Redesigning a nanobody against Psychrosphaera thioredoxin

The target is thioredoxin from Psychrosphaera: MKNKTLIALLLSIMATGCNAKSSEFYVGEITGPTILKEFKSFAKHKDDISYSTADLAPLRAVATPVEVKVFFGEWCHDSVREVPRLISLFEQVNNQNIKPTFYALDTAKSDPKDEAIKHSIRKTPTVIVYKDGTELGRFLEFPKTDWANDIAQLIKSAGD

The starting nanobody, numbered sequentially along its chain, is: QVQLVESGGGSVQAGGSLRLSCAASGTTSSIYAMGWFRQAPGKEREGVAALLTDGGRTYYADSVKGRFTVSLDNAKNTVYLQMNSLKPEDTALYYCAANSLLFVFYGDPNAYDYWGQGTQVTVSA

In silico complex, binder last:
Amino acid sequence: MKNKTLIALLLSIMATGCNAKSSEFYVGEITGPTILKEFKSFAKHKDDISYSTADLAPLRAVATPVEVKVFFGEWCHDSVREVPRLISLFEQVNNQNIKPTFYALDTAKSDPKDEAIKHSIRKTPTVIVYKDGTELGRFLEFPKTDWANDIAQLIKSAGD
Amino acid sequence: QVQLVESGGGSVQAGGSLRLSCAASGTTSSIYAMGWFRQAPGKEREGVAALLTDGGRTYYADSVKGRFTVSLDNAKNTVYLQMNSLKPEDTALYYCAANSLLFVFYGDPNAYDYWGQGTQVTVSA
Repeated sequence: MKNKTLIALLLSIMATGCNAKSSEFYVGEITGPTILKEFKSFAKHKDDISYSTADLAPLRAVATPVEVKVFFGEWCHDSVREVPRLISLFEQVNNQNIKPTFYALDTAKSDPKDEAIKHSIRKTPTVIVYKDGTELGRFLEFPKTDWANDIAQLIKSAGD
Repeated sequence: QVQLVESGGGSVQAGGSLRLSCAASGTTSSIYAMGWFRQAPGKEREGVAALLTDGGRTYYADSVKGRFTVSLDNAKNTVYLQMNSLKPEDTALYYCAANSLLFVFYGDPNAYDYWGQGTQVTVSA
């Protein structure tokens, strides 16, 4: 059984970062390179995590189409921390079978095209993993252990 | 702490229908997903159906797609499993499960931290 005490401590720190005022932030589809170029606060975290060859190997070996959709907020402290780490991961994995996409939300965790509603987004960032169009699962705010191992484990548990 | 209580199990002939209910109580505001698992004698517990508690997303195992429907009544904190066109291979002990973790793996029992006691479903030929 997992201990929720650690999550509660992180949530108290995150409350100020995820409740910013709306209308001045980017909303919509955006690429990882553009996030790092245009959002200076995100770029600071690109090198926070060193991924070893052993960490990268399971994702590099994925042989079937996998899509990873990342919904985030430019205003959200958890997004500022975790999105650059995801961008860095997928750049280093460099596997054509794994397609990451990034979608920015307003401060209400919504968007004009209702993509947040369509994907049931309640927290940012939310990382959703698909195999052949089927959602396997999702992560809310941060990884269970780390993005490399967690995403690889989720893909593996689906029988791939 | 969350408690889950299943009901609605029973015996039916193949082709019949049953509706399972799972009432959640306690600190349910922390629950992100609820789902149904089943375990037949001599088999591993397997995911059947699940949903996010905000009502938008559902998951079904391939073996039940088109026959089973999962739904949620937020006012009652109750998840339902409508089982139609039942087959003998659907015979199992059915468990309700809930997830308060920061990850949701719909069909993986290790992604759920609260469990009910189970309700038996028996489908005769």

Every structure and every effect on binding described here is a computer prediction, and none has been measured.

We begin with two substitutions in the binder's CDR3, F103W and V104I, and the variant outperforms the starting design in silico. W103 lies against target F139 and K144, just as the phenylalanine did. I104 keeps the backbone hydrogen bond to target R138 and now packs against that residue too. Larger hydrophobic side chains may cover this surface more fully, though we cannot divide the credit between them. This variant becomes the current lead.

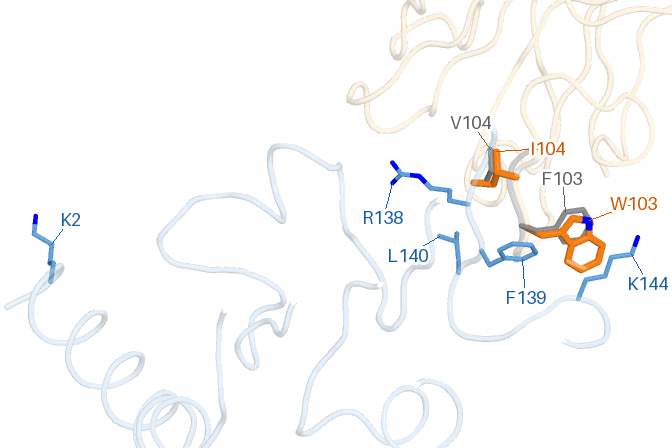
F103W and V104I near target R138, F139, L140 and K144, with old side chains in gray, new ones in orange and target residues in blue. Each close-up shows one of several predicted models, with close polar atoms joined by dashes; the text follows the consensus of the predictions, so the two can differ.

Next comes R57V in CDR2, which outperforms the current lead in silico. The arginine formed a salt bridge with target E135 and a hydrogen bond to the backbone of target K118, but it also held a positive charge near target R138. Valine makes no lasting contact, while binder T53 and Y106 gain hydrogen bonds to target R122 and R138, respectively. Relieving the repulsion may be worth more than the salt bridge. We carry V57 forward.

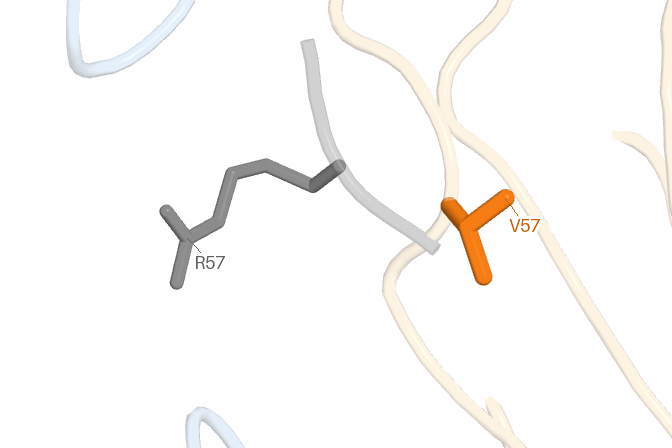
R57V, with the old binder laid onto the new pose and no target residue close enough to be drawn.

With Y106L in CDR3, the computed result is essentially unchanged. The tyrosine lay along target E135, L136 and G137, hydrogen bonding to E135, R138 and the backbone of L136. Leucine holds none of these contacts steadily. New packing by binder D54 on target S120 and binder F105 on target G137 might compensate, but the contacts do not really explain the tie. We keep Y106.

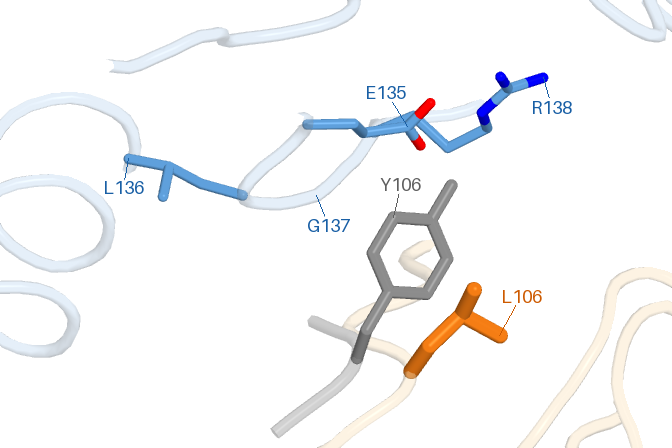
Y106L beside target E135, L136, G137 and R138.

L102I, also in CDR3, comes out level with the current lead in silico. Isoleucine keeps the backbone hydrogen bond to target L140 and the contact with F142, but gives up leucine's packing on target K123 and L140. The main chain may matter more here than the exact side-chain shape. L102 stays.

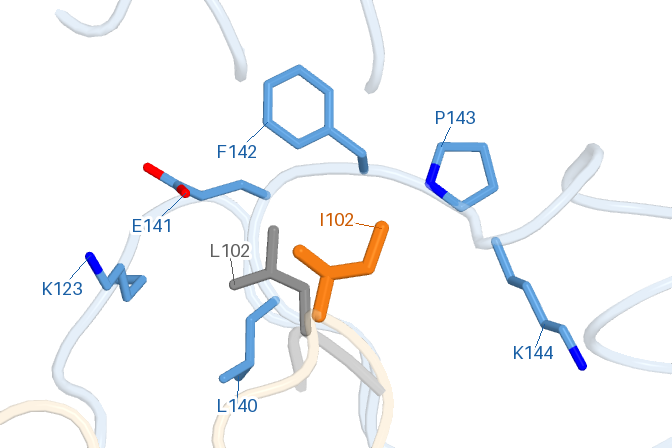
L102I near target K123, L140 and F142.

Now we combine G55E in CDR2 with F105E and Y106R in CDR3, and the variant underperforms badly in silico. In the current lead, G55 only grazes target S120, F105 rests on target F139 and L154, and Y106 follows the neighboring stretch of strand. The variant cannot be placed reliably on the target, so we have no new contacts to read. A charge against that hydrophobic pair is a plausible problem, though any of the three substitutions could contribute. All are discarded.

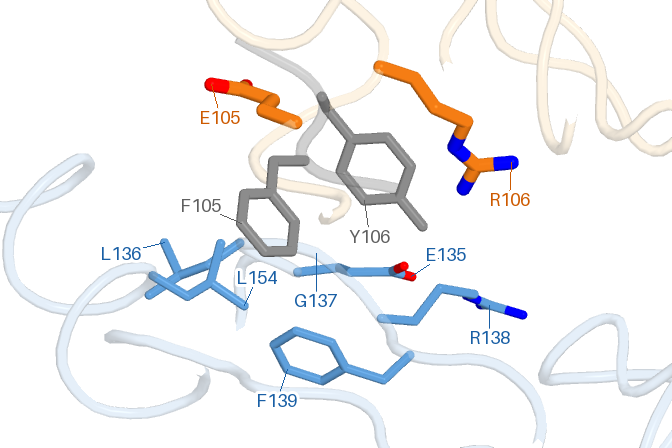
Y106R and F105E with target E135 through F139 and L154.

For L102F, the prediction shows no real change. Phenylalanine preserves the backbone bond to target L140 and the packing on L140 and F142, trading target K123 for P143 and K144. Binder Y32 also gains a hydrogen bond to target K123. There seems to be room for a ring, but no reward for it, so we retain leucine.

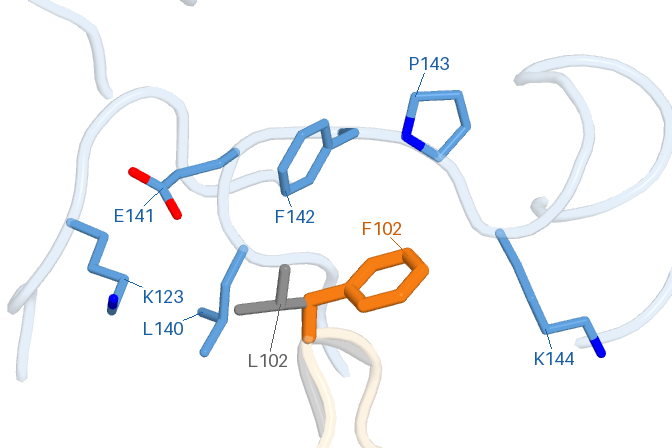
L102F among target K123 and L140 through K144.

The substitution F105L underperforms the current lead in silico. Leucine touches the same target residues, F139 and L154, but next door, binder Y106 loses its backbone bond to target L136. The broad aromatic ring may fill this site better and help seat the loop. We keep F105.

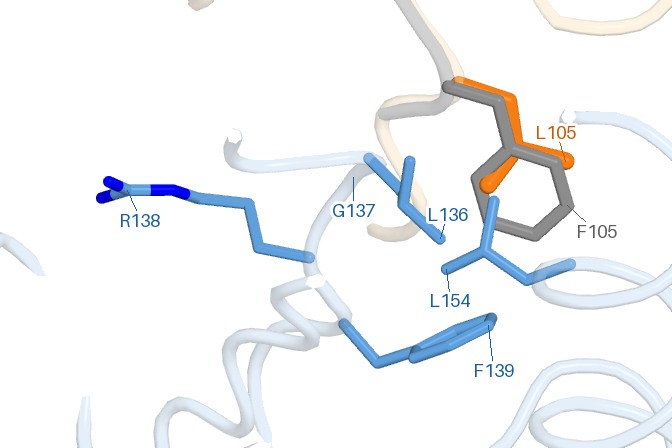
F105L near target F139 and L154.

Y106K, on its own, underperforms by a wide margin in silico. Tyrosine's packing and hydrogen bonds along target E135 to R138 give way to a complex with no dependable arrangement. You might expect lysine to pair with target E135, but target R138 is also close. Since leucine was tolerated, the likelier trouble is adding a positive charge, rather than simply losing the ring. The current lead stands.

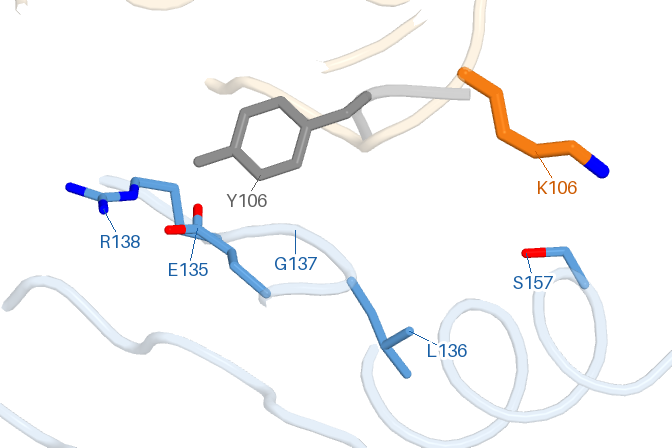
Y106K near target E135, L136, G137 and R138.

Pairing L101I with I104D in CDR3 gives a variant that severely underperforms in silico. Binder L101 only brushed target L140, whereas I104 packed on target R138 and L140 and bonded to the R138 backbone. No trustworthy binding position emerges after the change. Aspartate may be costly to bury against L140 even with an arginine nearby, although the pair prevents us from assigning blame. Neither is kept.

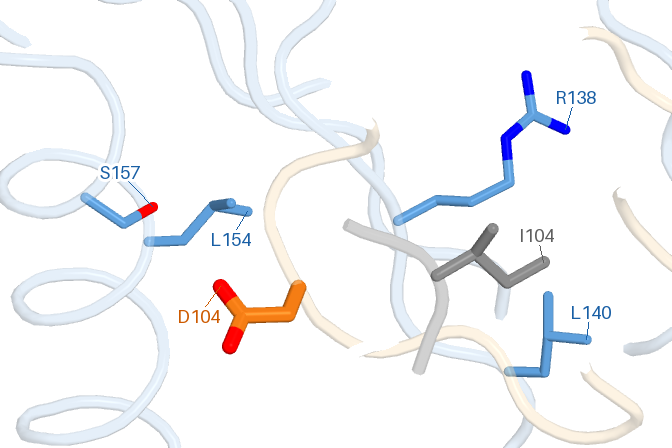
I104D near target R138 and L140, with the variant laid onto the earlier design's pose.

G55M with Y106S also underperforms heavily in silico. Methionine adds bulk where glycine skimmed target S120, and serine removes the ring that covered target E135 to G137. Again the model finds no convincing placement. Crowding in CDR2, lost hydrophobic surface in CDR3, or both could be responsible, and we drop the pair.

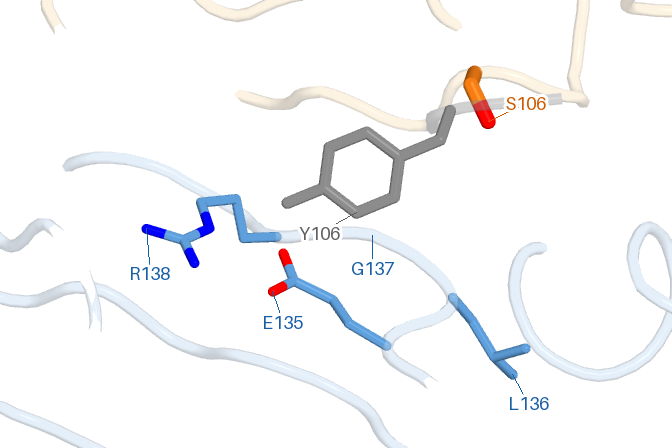
Y106S beside target E135, L136, G137 and R138.

When F105D joins Y106R, the variant greatly underperforms in silico. This time we have contacts to inspect. D105 still touches target L154 and hydrogen bonds to target S157, but it leaves F139. R106 bonds to the backbone of target E135 and loses the tyrosine's packing. These new polar contacts seem a poor exchange for the two rings, so the current lead is unchanged.

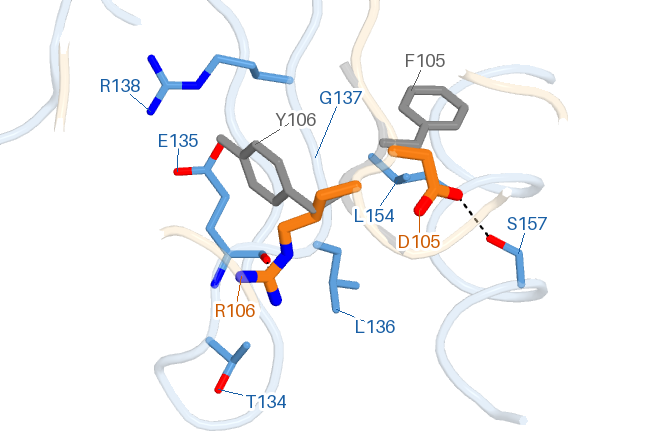
Y106R and F105D with target E135 through R138, L154 and S157.

Over in CDR1, Y32N outperforms the current lead in silico. The tyrosine packed against target R122, K123 and L140, while asparagine makes a hydrogen bond to R122. Binder L52 now packs on target R138, and the backbone of binder G55 bonds to target S120. Some contacts disappear, including the bonds from binder T53 to target R122 and binder Y106 to target R138. A smaller polar residue may let the loops settle more comfortably beside this basic patch. N32 joins the current lead.

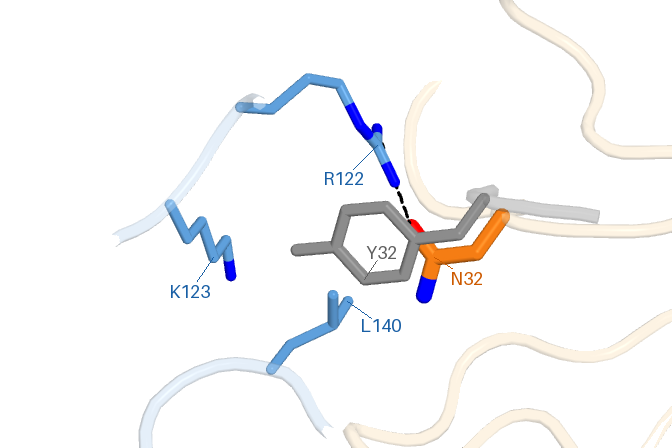
Y32N near target R122, K123 and L140.

L52Y in CDR2 makes no appreciable difference in silico. Tyrosine keeps leucine's contact with target R138 and extends to S120, which also gains a bond from the backbone of binder D54. The extra contact brings no clear predicted benefit, and L52 remains in the current lead.

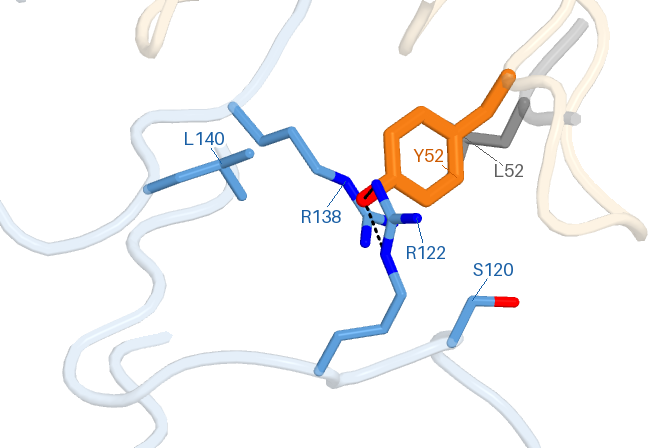
L52Y with target S120, R122, R138 and L140.

S100T in CDR3 likewise matches the current lead in silico. Neither serine nor threonine engages the target consistently. Elsewhere, binder Y106 regains its bond to target R138 and binder D54 replaces G55 in bonding to target S120, while binder L52 and V57 lose packing. These shifts appear to balance out, and we stay with S100.

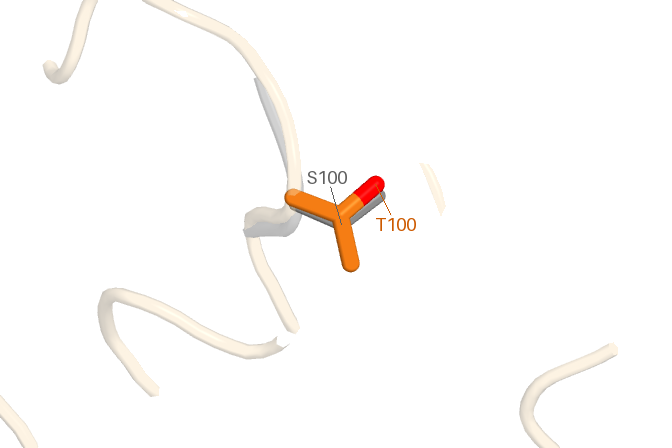
S100T, with no target residue close enough to be drawn.

Together, G55A and L102I underperform in silico. Alanine packs on target S120 in place of glycine's backbone hydrogen bond. Isoleucine keeps its backbone bond to target L140 but packs on F142 instead of L140. L102I alone was neutral, which casts suspicion on the alanine, although that comparison used an earlier lead. We take neither.

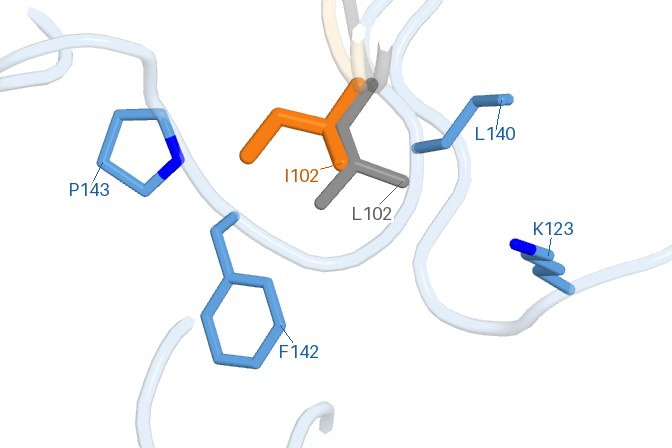
L102I near target K123, L140, F142 and P143.

The combination of L52Y, T53G and S100T outperforms the current lead in silico. Y52 spreads across target S120, R122 and R138, where leucine reached only R138. G53 just skims target R122, which the threonine no longer held, and position 100 still has no stable contact. Binder G55 loses its bond to target S120, and binder V57 leaves target E135. L52Y and S100T were each neutral alone, so glycine may give the tyrosine room to lie against the arginines, but T53G is never tested by itself. All three are carried forward.

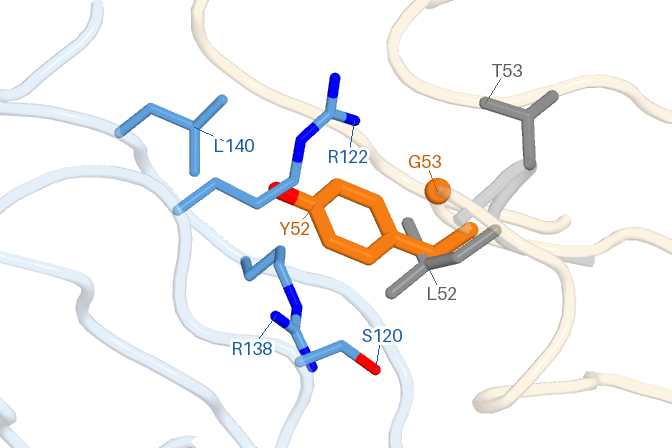
L52Y and T53G near target S120, R122, R138 and L140.

Back in CDR3, L102P, F105Y and Y106S together underperform sharply in silico. P102 keeps the backbone bond to target L140 but shifts its packing to F142. Y105 retains target F139 and L154 and loses Q153. S106 bonds to the backbone at target E135 and L136, without the tyrosine's packing. Binder I104 also stops packing on target L140, and binder Y59 leaves target T134. Lost packing may outweigh the hydrogen bonds gained elsewhere, though no single substitution can be blamed. The variant is set aside.

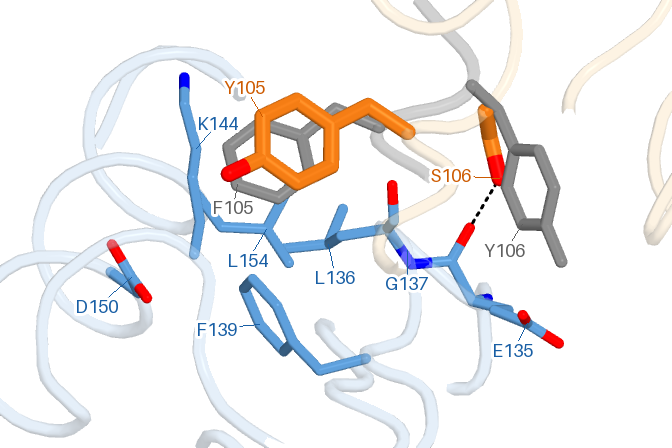
F105Y and Y106S with target E135, L136, G137, F139 and L154.

The best design overall therefore carries Y32N, L52Y, T53G, R57V, S100T, F103W and V104I. It far outperforms the starting nanobody in silico, and its interface is predicted with confidence.

Its sequence is: QVQLVESGGGSVQAGGSLRLSCAASGTTSSINAMGWFRQAPGKEREGVAALYGDGGVTYYADSVKGRFTVSLDNAKNTVYLQMNSLKPEDTALYYCAANTLLWIFYGDPNAYDYWGQGTQVTVSA

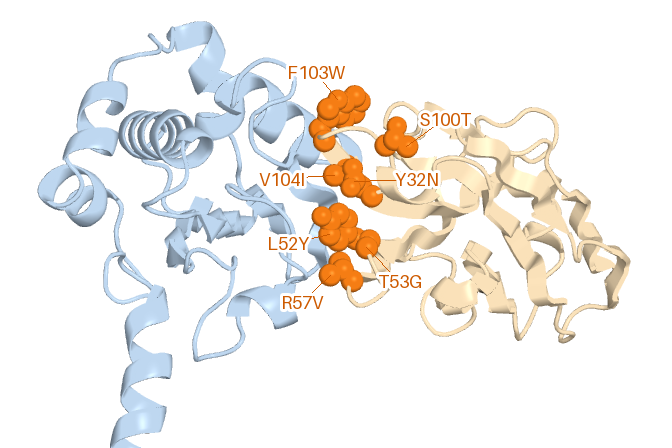
The final complex, with the target in pale blue, the binder in pale orange and side chains that differ from the start as orange spheres.

So what does this target want? The predictions favor a CDR3 that runs along the target strand from T134 to L140, with binder positions 102, 104 and 106 making backbone hydrogen bonds to target L136, R138 and L140. Position 102 accepts leucine, isoleucine or phenylalanine as single changes. Tryptophan at 103 and isoleucine at 104 work well as a pair. Position 105 prefers phenylalanine to leucine against target F139 and L154, and 106 suits tyrosine while tolerating leucine.

Around that core, the predictions favor a small polar asparagine at binder position 32 and valine over arginine at 57. They also favor Y52 across target R122 and R138 when accompanied by G53 and T100, with binder Y59 resting on target T134. They argue against positive charge near target R138 and against trading CDR3 packing for polar contacts. Every variant with a charge at binder positions 104 to 106, serine at 106 or a replacement for G55 underperforms in silico, although only Y106K among these is tested alone.